Q: What surface of the universal stress protein from Methanobacteriales is there for this nanobody to cover?

Target: MFNTIMVPTDGSEYSQKAEDTALALAKKLDSTVVAVHIIDEKLIYPYEVLEEEGKSILHKVQEKGEEIGVKVDEILIVGSPTNDMAKITEKAGADLVVMSTHGKTGLERLIMGSVAESALKKIPVPVLLVKKG

Starting nanobody: EVQLVESGGRLVRTGGSLRLSCAASGLTDSFSWISWFRQAPGKEREVVADIRIGSGRTWHADFVKGRFTISRDNAKNTVYLQMNSLKPEDTAVYYCARQKSLRLDSYDHWGQGTQVTVSS

Here is the predicted structure of the unmutated complex.
């Protein structure tokens, strides 16, 4: 149970708390973490810059995992943070999602309105919410 | 620049096994995915399995889970689809494809396809 723990991250302080929680849990359970960064397809910015930023964000999670002996795999995807989470969860092979309540990849983006509640319900595995401080 | 060439499709009996190969050249990004698709006569293409080049992480569609396995040989730059317990409904042209520039479900390079026929 909970062999692959996915953590969506945007590199924010909120996402970092979710990262730390996922890593700590994975350490206790001897699990793998999959860190996911979603480049919002609606951004009008050079993708090369966004890709390098995303790679840096994900690499920092991998470094934190390495420090405590937790394997971290990285997924960088261009898509919709609100619409694509379920499919990304499937591609990660995750059986648990750990996400923050705040930030671009957090529940706040998902639950701002009735559509967000439906999006959260589409995630096909248990979700652990990490609250703001 | 990216080129994908499938091989290994042939006629096999129900219950048989077959391994397809996708020779891939020009793959430069460890975040790329290679997917196997299939298209039966009169049906839309459907994704069968994929593999992330950098990590080797795999995904398989539910209708093939336990029967098909995607894998990669880094030394040969080749992606395989091992197909076991074949059924007549697996009859299709099988394609390999590369996911376009990290975009979800967007594919920018396709092979020519290889025919798999499963007889009773």

A: The patch centres on a target strand running from Asp73 to Val78, flanked by helices bearing Glu51 and Lys55 on one side and Lys87 and Lys91 on the other. All structures and binding outcomes here are computed, not measured. The starting nanobody, numbered sequentially along its chain, has no reliable placement on the target. It is our first reference, the best design so far, on which each step builds.

Q: How do you rate arginine 103 to tryptophan, in the binder's CDR3?

A: Harmful, the prediction says. Neither version settles into a trustworthy pose, so there are no contacts to explain why.

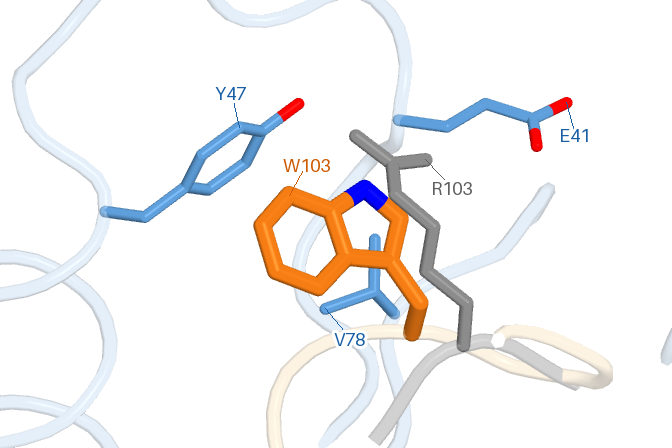
Arginine 103 to tryptophan, with the old side chain gray, the new one orange, and target Glu41, Tyr47 and Val78 blue. Dashes in these pictures mark polar contacts in a single prediction; a bond that most other predictions lack is treated as absent in the text.

Q: Is binding enhanced by arginine 103 to proline?

A: No, it is predicted to diminish. The placement stays uncertain, and so does the cause.

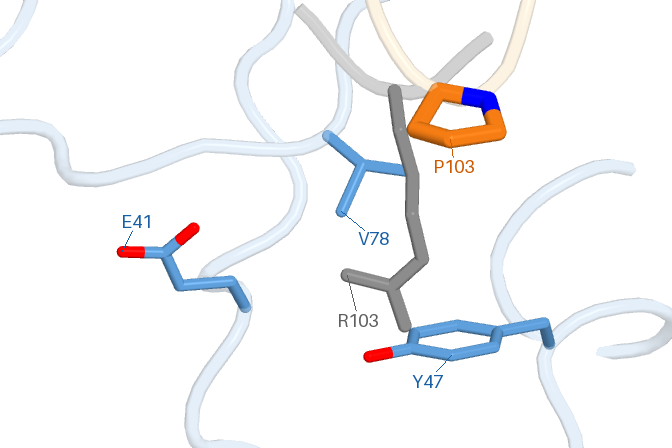
Arginine 103 to proline, with target Glu41, Tyr47 and Val78.

Q: True or false: aspartate 50 to isoleucine in CDR2, together with arginine 103 to glycine, changes binding very little.

A: False; modelled binding deteriorates. With two replacements and no dependable pose, neither can be singled out.

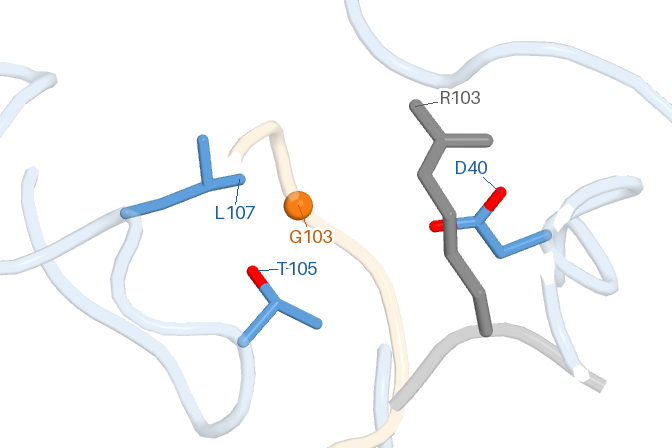
Arginine 103 to glycine, the old binder laid onto the new pose, with target Asp40, Thr105 and Leu107.

Q: Should I expect arginine 52 to proline, in CDR2, to leave binding intact or change it?

A: Expect it to stay about the same. The nanobody still finds no clear position, and the starting design remains the reference.

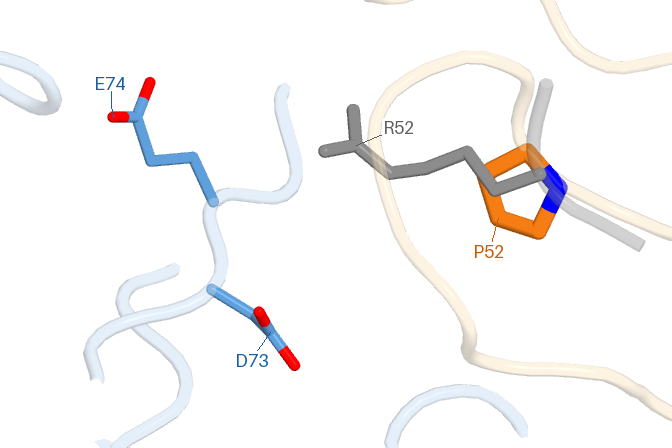
Arginine 52 to proline, with target Asp73 and Glu74.

Q: How does arginine 52 to tyrosine rate?

A: Strongly beneficial in the prediction, and it becomes the reference. A well-defined pose appears, with Tyr52 lying against target Ile75 and hydrogen bonding to the backbone of Leu76. An aromatic ring with a polar tip plausibly suits a strand offering both hydrophobic side chains and exposed backbone, in a way arginine and proline do not.

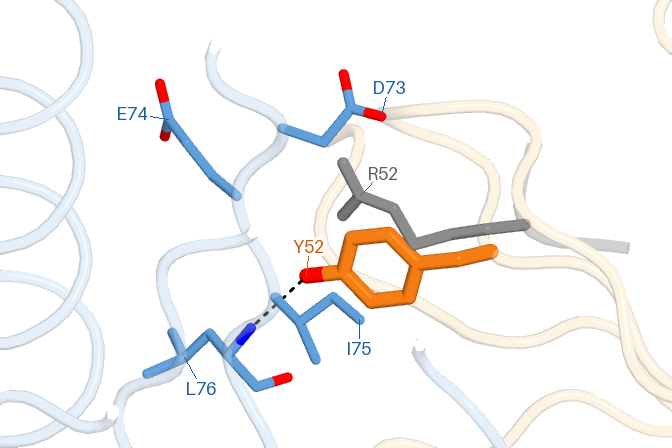
Arginine 52 to tyrosine, with target Asp73, Glu74, Ile75 and Leu76.

Q: Does arginine 57 to lysine, also in CDR2, enhance binding?

A: No, predicted binding falls. Arg57 rests on target Val34, forms a salt bridge with Asp73 and hydrogen bonds to the backbone of Ala92. Lysine keeps both polar links but leans on Ala92 instead of Val34, which suggests that charge alone is not enough.

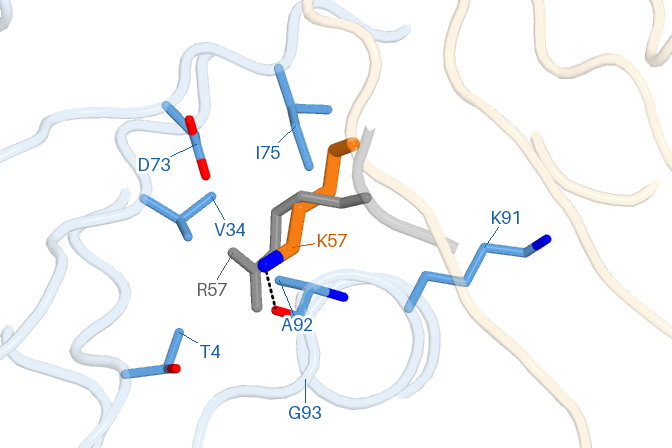
Arginine 57 to lysine, with target Val34, Asp73 and Ala92.

Q: True or false: arginine 57 to leucine makes little difference.

A: False; computed binding worsens. Leucine touches target Val34 and Ile75 but can make neither the salt bridge nor the hydrogen bond, and binder Arg103 loses its bridge to target Asp84. Arginine at 57 seems to serve by combining packing with polar bonds.

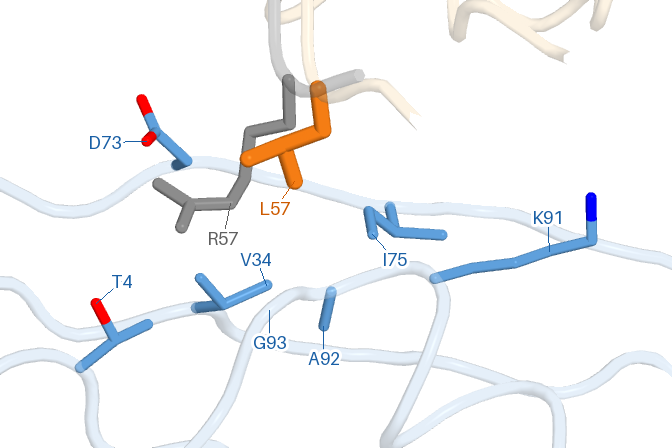
Arginine 57 to leucine, with target Val34, Asp73, Ile75 and Ala92.

Q: Would aspartate 50 to asparagine leave binding intact, or change it?

A: Change it, much for the worse, according to the prediction. Asp50 forms a salt bridge with target Lys91, and with asparagine the whole pose becomes uncertain. The two side chains are nearly the same size, so the negative charge is probably what matters.

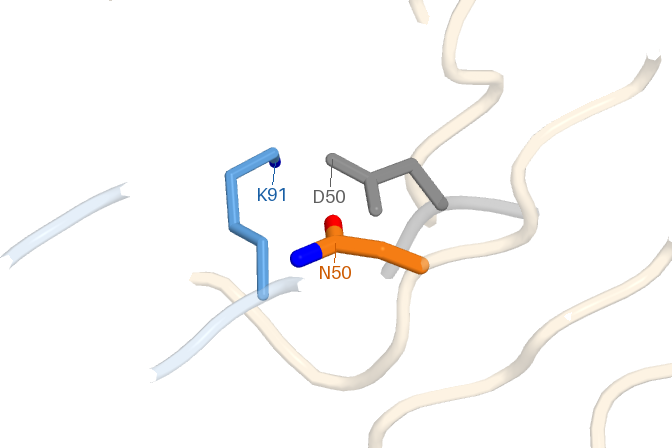
Aspartate 50 to asparagine, with target Lys91.

Q: Rate phenylalanine 31 to methionine, in CDR1.

A: Most likely harmful, as modelled. Both residues sit against target Lys55 and Leu76, so the contacts do not explain the loss. Perhaps a rigid ring fits better than a flexible chain.

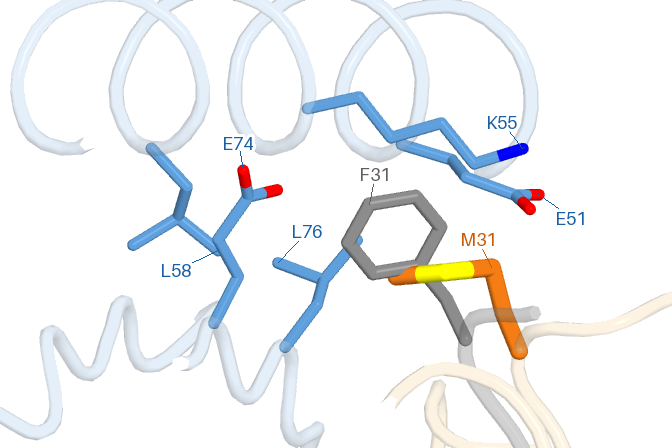
Phenylalanine 31 to methionine, with target Lys55 and Leu76.

Q: Is binding enhanced by lysine 100 to arginine plus serine 101 to valine, in CDR3?

A: No, it is expected to weaken. Lys100 pairs with target Glu51 and makes a backbone-to-backbone hydrogen bond with Val78, whereas arginine holds no lasting contact. Ser101 rests on target Val78 and bonds to its backbone, whereas valine only grazes the area. Binder Trp59 also comes away from target Lys91. Either replacement could be responsible.

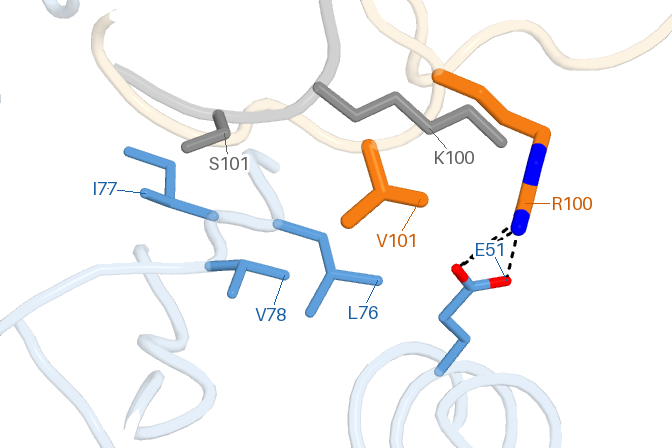
Lysine 100 to arginine and serine 101 to valine, the old binder laid onto the new pose, with target Glu51 and Val78.

Q: True or false: phenylalanine 31 to isoleucine hardly alters binding.

A: False; predicted binding declines. Isoleucine keeps target Leu76 but trades Lys55 for Glu51. Since methionine also falls short, this spot appears to prefer an aromatic face to an aliphatic chain.

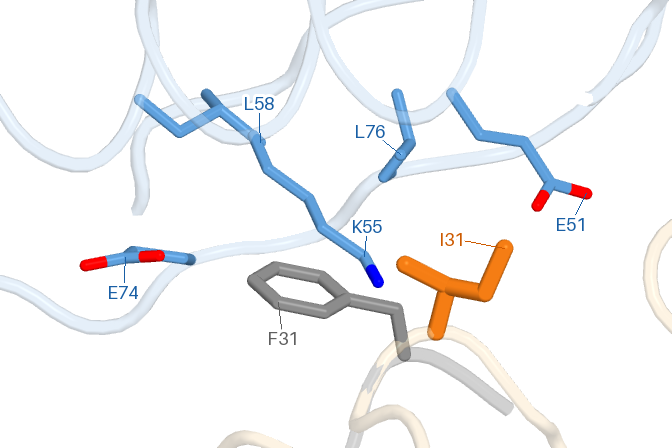
Phenylalanine 31 to isoleucine, with target Glu51, Lys55 and Leu76.

Q: Should I expect serine 101 to arginine, on its own, to change binding?

A: Yes, expect a change for the worse. Arginine still lies against target Val78 but gives up serine's hydrogen bond to that backbone, which may be the cost in this pose. The reference still carries only the Tyr52 replacement.

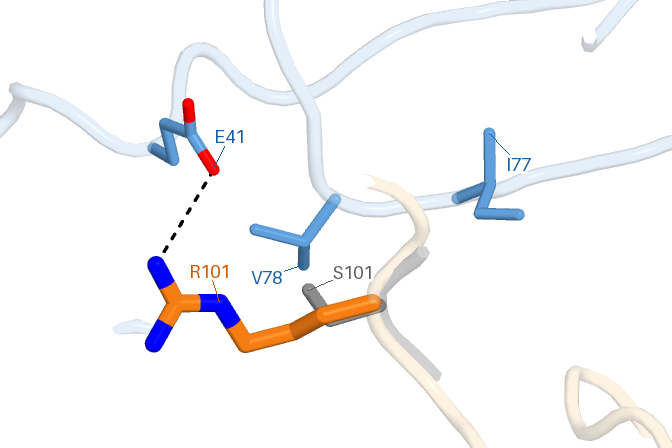
Serine 101 to arginine, with target Glu41, Ile77 and Val78.

Q: How would you rate leucine 102 to lysine, in CDR3?

A: Beneficial, by the prediction, and it is carried forward. Leu102 sits against target Ile77, Asp84, Ile88 and Lys91. With lysine the pose shifts: residue 102 keeps its backbone bond to target Val78, but now lies along Leu76 and Glu51 and takes over the salt bridge to Glu51 from binder Lys100. Binder Leu104 moves onto target Ile77 and Asp84, and binder Arg103 onto target Val78. The gain may therefore belong to the whole rearranged loop, with another leucine covering part of the vacated surface.

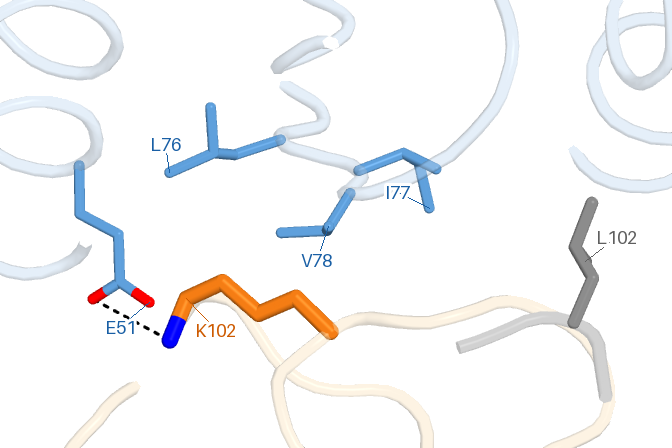
Leucine 102 to lysine, the old binder laid onto the new pose, with target Glu51, Leu76, Ile77 and Val78.

Q: Does serine 55 to asparagine, in CDR2, enhance binding?

A: Yes, modelled binding improves, and this becomes the reference. Asparagine keeps serine's contact with target Asp73 and adds a hydrogen bond to the backbone of Glu74, probably because its amide reaches farther. Binder Leu104 also gains contact with target Lys91.

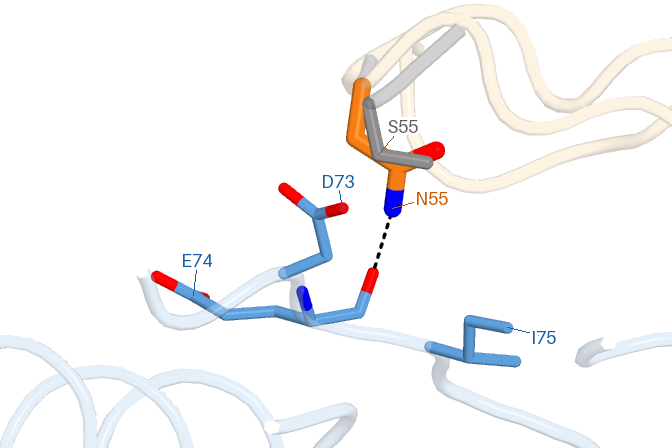
Serine 55 to asparagine, with target Asp73, Glu74 and Ile75.

Q: True or false: aspartate 50 to glutamate with serine 101 to aspartate changes binding very little.

A: False; predicted binding improves, and both join the reference. Glu50 preserves the salt bridge to target Lys91. Residue 101, in the shifted pose, only brushes target Val78 before and after, so it has no hydrogen bond to lose there. Binder Leu104 gains a backbone-to-backbone bond with Val78, which may help, but this step cannot assign credit to either replacement.

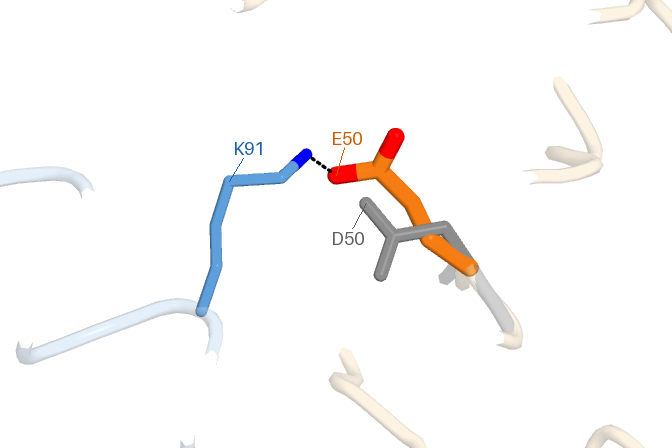
Aspartate 50 to glutamate, with target Lys91.

Q: Would tyrosine 52 to arginine now leave binding intact, or change it?

A: Change it, with a large predicted loss. Arginine bonds to the backbone of target Glu74 but forfeits tyrosine's packing against Ile75 and its bond to Leu76. Binder Asn55 and Leu104 also stop resting on target Asp73 and Ile88, respectively. The other replacements apparently cannot stand in for the tyrosine.

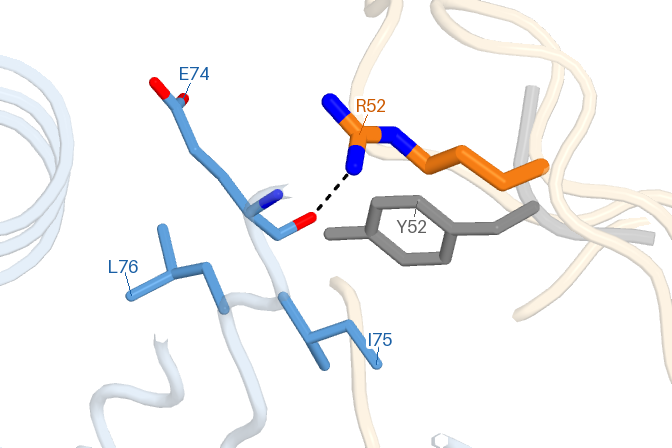
Tyrosine 52 to arginine, with target Glu74, Ile75 and Leu76.

Q: Which design comes out best overall?

A: The one carrying Glu50, Tyr52, Asn55, Asp101 and Lys102. It has a confidently modelled interface and is predicted to bind far better than the start.

Its sequence: EVQLVESGGRLVRTGGSLRLSCAASGLTDSFSWISWFRQAPGKEREVVAEIYIGNGRTWHADFVKGRFTISRDNAKNTVYLQMNSLKPEDTAVYYCARQKDKRLDSYDHWGQGTQVTVSS

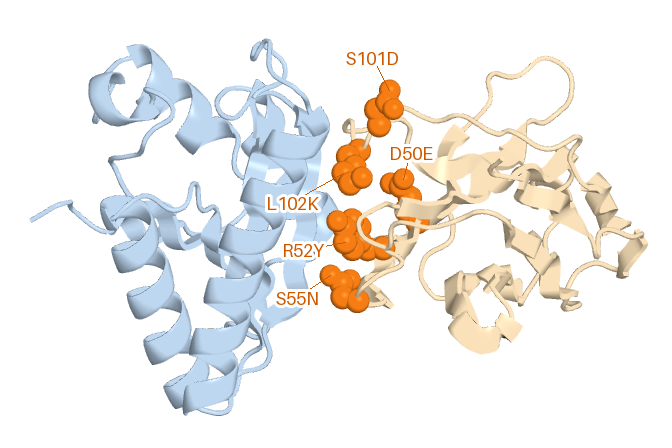
The whole final complex, target pale blue and binder pale orange, with side chains that differ from the start as orange spheres.

Q: So what does this target want from a binder?

A: The predictions favor covering the strand's hydrophobic side chains while hydrogen bonding to its backbone. On the binder, that means tyrosine at 52 for target Ile75 and Leu76, asparagine at 55 for Glu74, and a CDR3 whose backbone pairs with Val78 at positions 102 and 104. Phenylalanine at 31 covers target Lys55 and Leu76, and leucine at 104 covers Ile77 and Ile88, though no step tests that leucine directly.

Around the strand, they favor complementary charges: an acid at binder position 50 for target Lys91, arginine at 57 for Asp73, and lysine at 102 for Glu51. Binder Arg103 and Asp105 add salt bridges, the former to target Glu41 and the latter to Lys87 and Lys91.

They weigh most heavily against losing the tyrosine at 52 or neutralizing position 50. They also discourage lysine or leucine at 57 and methionine or isoleucine at 31, each of which keeps only part of the original side chain's chemistry.